The target is an Ig-like domain-containing protein from Pseudomonas, or possibly one domain of it: MMKIRAMAYVLFALTLPMLCTPVQAATWQICRMQLRILDVLKQPYPQLQARIEKVSPASPTVECPEEGTTMTFTPETPDYQSTLPRRQWPRKGQSAQVNYRYLDGVCKGDGNSYACRIKHYPLGGQ

The starting nanobody, numbered sequentially along its chain, is: QVQLVESGGGSVQAGGSLRLSCAASGSTSDIRRMAWFRQAPGKGREGVAVISKSTYLADAVKGRFTISQDNAKNTLYLQMNSLKPEDTAMYYCAARVRTRSYTKYFSEESYDYWGQGTQVTVSS

The predicted pose of the binder on its target:
Amino acid sequence: MMKIRAMAYVLFALTLPMLCTPVQAATWQICRMQLRILDVLKQPYPQLQARIEKVSPASPTVECPEEGTTMTFTPETPDYQSTLPRRQWPRKGQSAQVNYRYLDGVCKGDGNSYACRIKHYPLGGQ
Amino acid sequence: QVQLVESGGGSVQAGGSLRLSCAASGSTSDIRRMAWFRQAPGKGREGVAVISKSTYLADAVKGRFTISQDNAKNTLYLQMNSLKPEDTAMYYCAARVRTRSYTKYFSEESYDYWGQGTQVTVSS
Repeated sequence: MMKIRAMAYVLFALTLPMLCTPVQAATWQICRMQLRILDVLKQPYPQLQARIEKVSPASPTVECPEEGTTMTFTPETPDYQSTLPRRQWPRKGQSAQVNYRYLDGVCKGDGNSYACRIKHYPLGGQ
Repeated sequence: QVQLVESGGGSVQAGGSLRLSCAASGSTSDIRRMAWFRQAPGKGREGVAVISKSTYLADAVKGRFTISQDNAKNTLYLQMNSLKPEDTAMYYCAARVRTRSYTKYFSEESYDYWGQGTQVTVSS
């Protein structure tokens, strides 16, 4: 009884850290993207609308937005700590490079768990 | 419907070169992206090179392989230089027609159509 349950506990505990807090769990996924600015949207708040012209995943296993699709975002400073000031935004028709990054996780609210994604859109190498 | 047919495989000594071709037919205007994959004996199928508007190479083949495309002939190429015994595999052409919001460029589940493969054997 105790040996079998201790064995199962050890196996479960080993797999659980690998699933919940493994060496790989909290890693930012980084996609360097070349964009063409299509529009500057004002509603519900200022955002850039852009077509993705080229995608350079940080590694072969990183899942990135598909080349040729459109994205809408608020550009950030290169350290992604704040929104890029509006006077520094690229204009319609211009190119921009974004070091798009995201982190997938599980969020909790009001007793529920749900998948969530934290995203950042730092403009880099302008 | 897209049909893909590979050619150009064969046997070569280490350090040699081969050029693989993939002829695409059918609804080729629907193709968004093409790729070369390979499968060594007893291993899973792995991505080697991807082409769309940009080109992407797996780390193991950077500097040795080049992917290219001749749109006039609907033909995909893989130029393989400085071949090593570990490059021995069945090489497959793959094409993607379906659009998603996110994709893994080197994962086989991201591709909709496949050729039958062409064998490349590199001897010491």

Everything said here about structures and binding comes from computational prediction, with nothing measured.

The first design makes the change S101L in CDR3 and ranks lower than the starting nanobody, which remains the reference until something outranks it. S101 forms a main-chain hydrogen bond with the backbone of target E66. Leucine could in principle keep that bond, yet the model no longer places the binder reliably, so the larger side chain may disturb the loop's conformation.

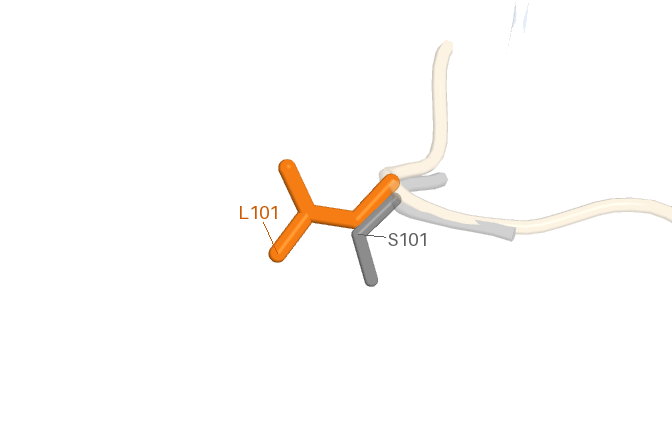
S101L is shown with the old side chain in gray and the new in orange; target residues, blue in close-ups, are too distant to appear here. The close-ups each come from a single predicted structure, whose polar contacts are dashed; the text follows the consensus of the predictions, so the two can differ.

Y102F, one position along, is predicted to be severely damaging. The binder's Y102 lies against target E63, C64, P65, Y100 and Y102, and hydrogen-bonds to target Y100. Phenylalanine lacks only the hydroxyl, but no dependable complex emerges, which suggests that this polar group matters in the starting interface.

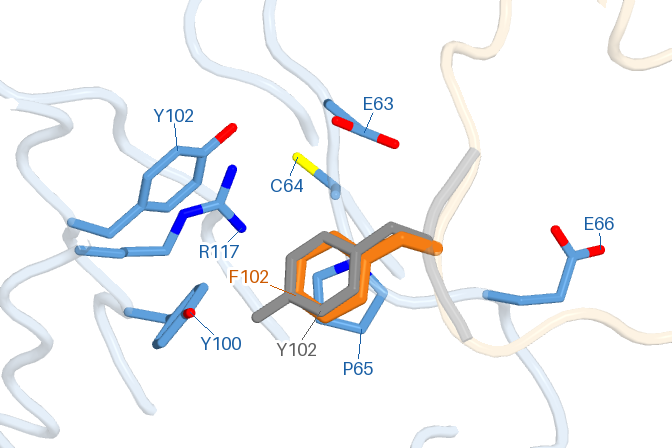
The binder's Y102F is shown with target E63 to E66, Y100, Y102 and R117.

With Y105L, also in CDR3, the nanobody is a poorer predicted binder. Y105 rests on target V55 and P57 while hydrogen-bonding to the backbone of P65 and E67. The leucine version has no well-defined docking, plausibly because it keeps the hydrophobic character without the reach or the polar tip.

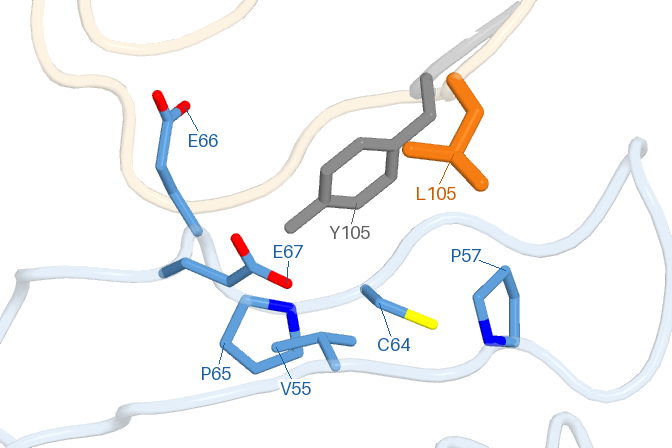
Y105L appears among target V55, P57 and C64 to E67.

In CDR2, K53H is expected to enhance affinity, and this design becomes the reference. K53 offers only a backbone hydrogen bond to target E67, whereas histidine both hydrogen-bonds to E67 and sits against it and target K54. A compact, largely neutral ring is probably a better neighbor for that lysine than another positive charge.

The surrounding interface adjusts too. The binder's Y56 gains a hydrogen bond to the backbone of target P57 and contact with P60, and its K104 reaches target T61. In exchange, R33 loses its salt bridge to target E66, S52 its hydrogen bond to target E67, and the binder's Y102 its contact with the target's Y102.

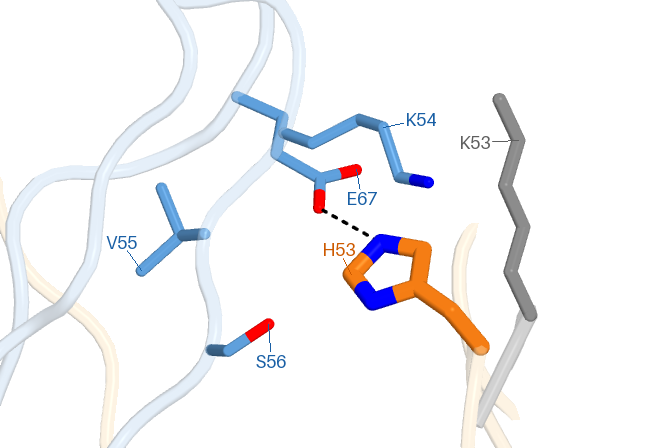
K53H is shown beside target K54, V55, S56 and E67, with the old binder superimposed on the new pose.

On this background, Y102W makes the nanobody far less likely to bind, by the model. The tyrosine still covers target E63 to P65 and hydrogen-bonds to target Y100. With tryptophan the binding mode is uncertain; the larger indole may be unable to reproduce that arrangement in this setting.

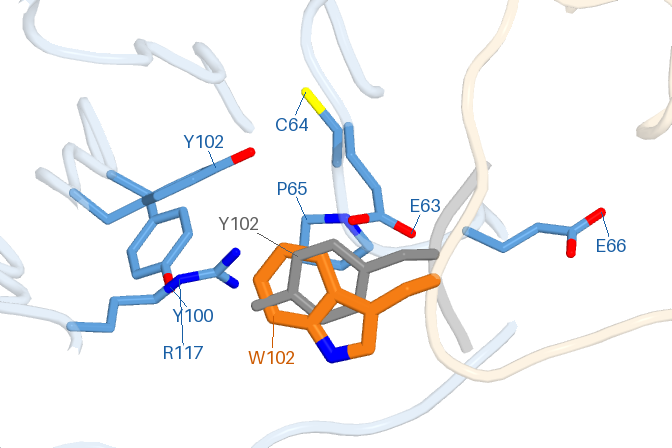
The binder's Y102W is drawn with target E63 to E66, Y100, Y102 and R117.

Pairing T103D with F106M in CDR3 gives a design that ranks far lower. D103 keeps threonine's main-chain bond to target C64 but brings a negative charge close to target E66. M106 still touches target P60, without phenylalanine's backbone bond to it. The binder shifts, losing the H53 contact with target K54 and the hydrogen bonds from Y56 to target P57 and from its Y102 to target Y100. Charge repulsion is a reasonable suspect, though the effects of the two changes cannot be separated.

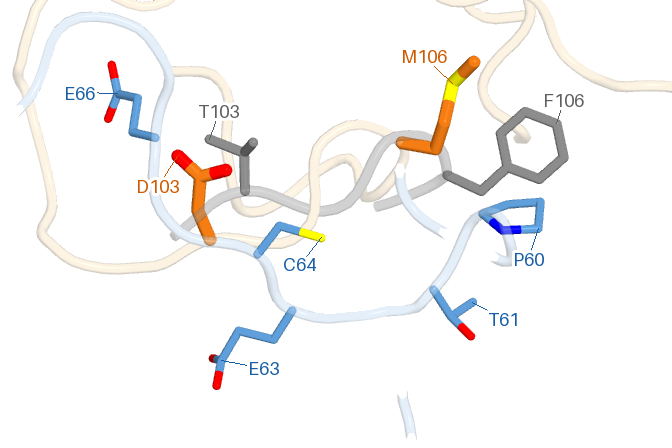
T103D and F106M are shown against target P60, T61, E63, C64 and E66.

T99N is expected to reduce affinity sharply. This CDR3 threonine only grazes target E66 and T69, yet with asparagine the model cannot settle on a complex. The contacts do not explain so large an effect; perhaps the β-branched residue helps shape the loop.

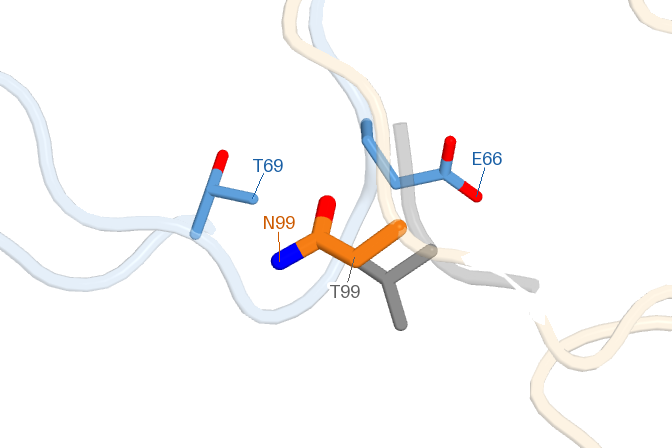
T99N is seen near target E66 and T69.

K104S yields a much poorer predicted binder. The CDR3 lysine lies along target T61 and E63. Serine keeps contact with E63 and hydrogen-bonds to the backbone of target P60, and the binder's Y102 again meets the target's Y102. However, the T61 contact goes, as does the hold of Y56 on target P57 and P60. A long, positive side chain seems better suited beside the acidic E63.

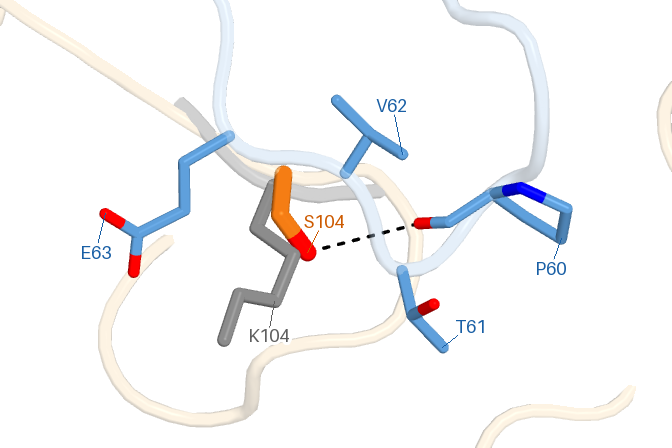
K104S is drawn alongside target P60, T61, V62 and E63.

The CDR1 change R32L is predicted to be advantageous and joins K53H in the reference. R32, salt-bridged to target E66 at the start, by now only brushes E66 and E67. Leucine makes no lasting target contact, but the neighboring R33 recovers its salt bridge to E66, while the binder's Y102 lets go of target Y100. The benefit looks indirect: removing one of two adjacent arginines may free the other to engage the glutamate.

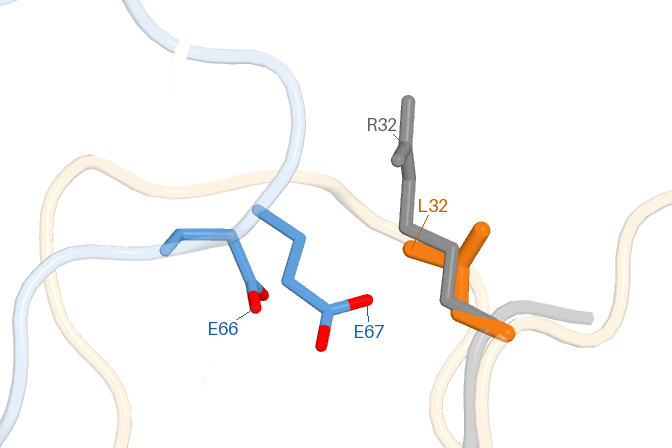
R32L is shown with target E66 and E67.

Against this new reference, F106L ranks far lower. F106 spans target P60 and T61 and makes a backbone hydrogen bond with P60. Leucine preserves the interactions with P60 but misses T61. Y56 also loses its bond to target P57, although Y105 gains one to the backbone of target V55. The broad aromatic ring may seat this end of CDR3 on the proline better than an aliphatic group does.

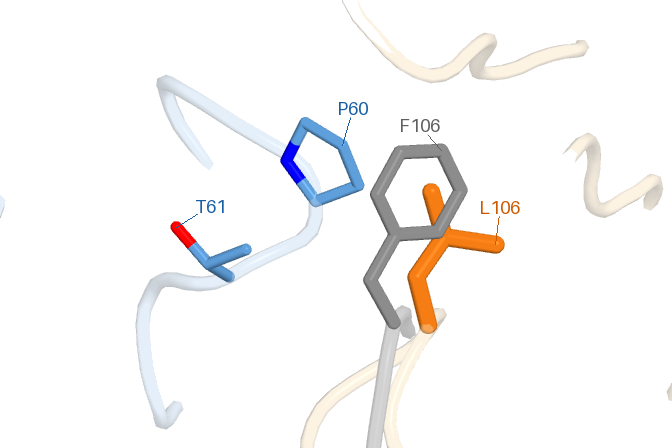
F106L appears next to target P60 and T61.

By the model, a design carrying T103L is much less likely to bind. T103 pairs with the backbone of target C64 and nestles against E66, and no trustworthy placement is found for the leucine variant. Where two main chains run this close, there may be little room for a larger side chain.

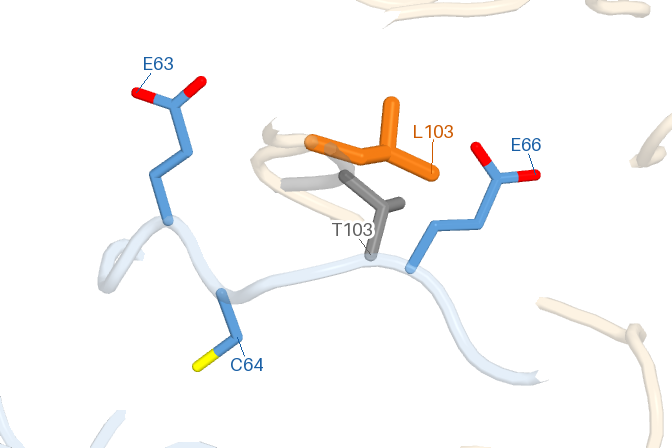
T103L is shown with target E63, C64 and E66.

Y102L is predicted to be highly damaging. In the reference, the binder's tyrosine no longer bonds to target Y100 but still lies across target E63, C64 and P65. Leucine leaves the docking unresolved, suggesting that the position contributes more than that hydrogen bond, perhaps through its flat ring.

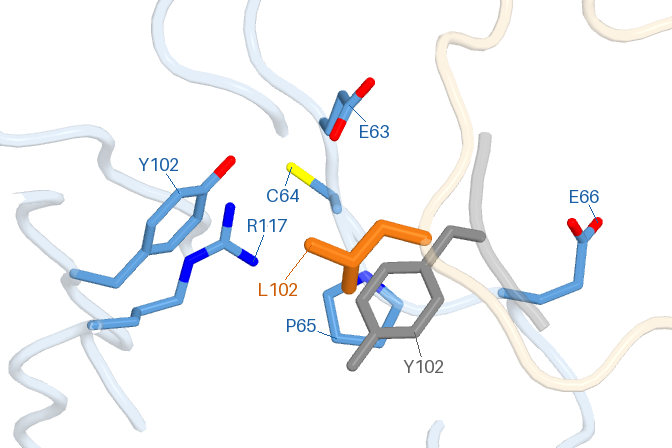
The binder's Y102L is drawn among target E63 to E66, Y102 and R117.

Combining the reversion H53K with R96K in CDR3 is expected to reduce affinity greatly. K53 makes only glancing contact with target E67, giving up histidine's packing and hydrogen bond, and K96 scarcely reaches target E66, with which arginine forms a salt bridge. CDR2 returns to its starting contacts, with S52, S54 and Y56 meeting target E67, K54 and V55, respectively. Meanwhile Y56 loses its bond to target P57 and its contact with P60, and K104 leaves target T61. Undoing a favorable change probably accounts for some of the drop, and lysine's shorter reach at 96 may add to it, but R96K is not tested alone.

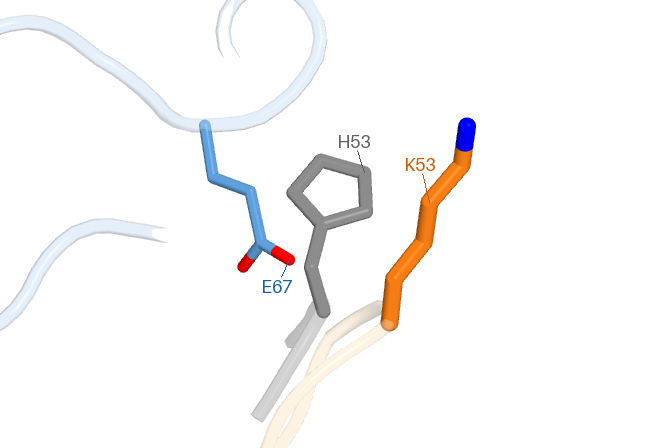
H53K is shown beside target E67, with the old binder overlaid on the new pose.

F106D produces a far poorer predicted binder. Aspartate retains the backbone bond to target P60 and touches both P60 and T61, and the only loss elsewhere is the packing of H53 against target E67. These contacts hardly explain the size of the effect. Placing a carboxylate against a proline, on an already acidic target loop, is plausibly costly.

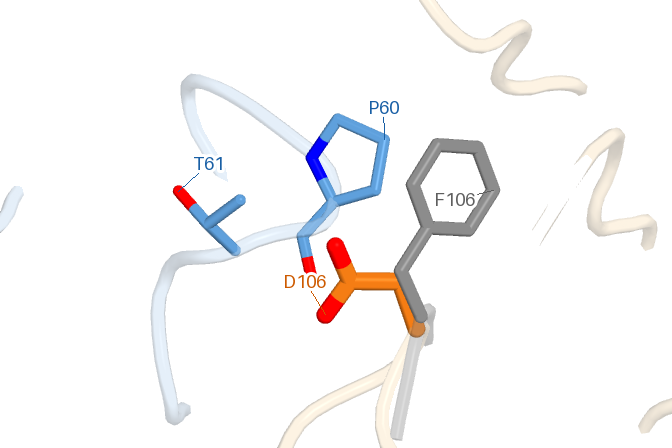
F106D is drawn with target P60 and T61.

The design with both Y102W and K104R ranks higher and becomes the reference. W102 touches only target E63, where tyrosine also covers C64 and P65. R104 keeps lysine's contacts with target T61 and E63, adding a hydrogen bond to the T61 backbone and a salt bridge to E63, as a guanidinium group is well shaped to do.

It is tempting to credit the arginine, since Y102W alone ranks far lower on the earlier background. But K104R is not tested by itself, and R32L has since come in, with the loss of the tyrosine's bond to target Y100, which may make tryptophan easier to accept. The gain can be assigned only to the pair.

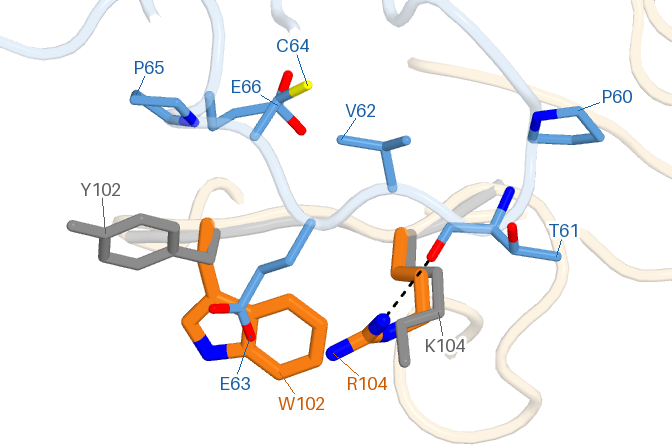
Y102W and K104R are shown along target P60 to E66.

T103A is predicted to be strongly damaging. Alanine maintains the main-chain bond to target C64 but loses threonine's contact with E66, and the salt bridge from R104 to target E63 disappears. Taken with the leucine and aspartate variants, this suggests that threonine supplies a close fit beside E66 without adding negative charge.

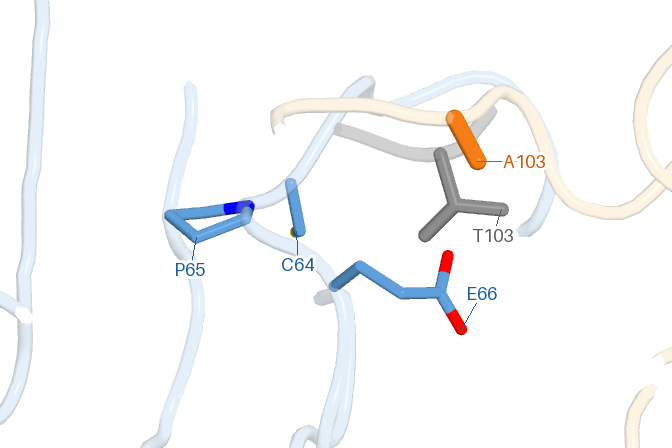
T103A is seen beside target C64, P65 and E66.

The best design overall carries R32L, K53H, Y102W and K104R. It ranks far higher than the starting nanobody, and its interface is predicted with confidence.

Its sequence is: QVQLVESGGGSVQAGGSLRLSCAASGSTSDILRMAWFRQAPGKGREGVAVISHSTYLADAVKGRFTISQDNAKNTLYLQMNSLKPEDTAMYYCAARVRTRSWTRYFSEESYDYWGQGTQVTVSS

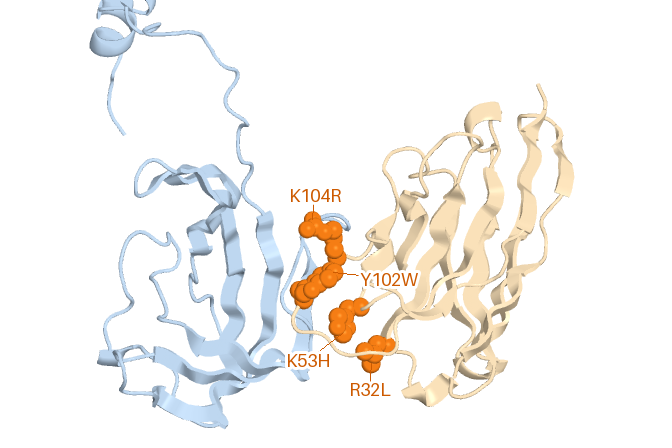
The whole final complex is shown with the target in pale blue, the binder in pale orange and the side chains that differ from the start as orange spheres.

The predictions favor a binder that follows the target's acidic, proline-containing loop from P60 to E67, backbone against backbone. In CDR3, S101 pairs with target E66, T103 with target C64, and Y105 and F106 with target P60. Arginines meet the glutamates, with R33 and R96 on target E66 and R104 on target E63. Rings supply much of the rest: H53 against target K54 and E67, Y56 and Y105 over target P57 and P60, and F106 on P60. Binder position 102 appears to prefer an aromatic ring with a polar group, either tyrosine or, in the company of L32 and R104, tryptophan. Position 32 need not touch the target, and does better as leucine than as arginine.

The same predictions argue against leucine in place of the aromatics at binder positions 102, 105 and 106, against extra bulk at 101 or 103, and against trimming 103 or 104. They disfavor an acidic side chain at 106 and probably at 103. They also favor keeping T99, even though it makes so little contact with the target.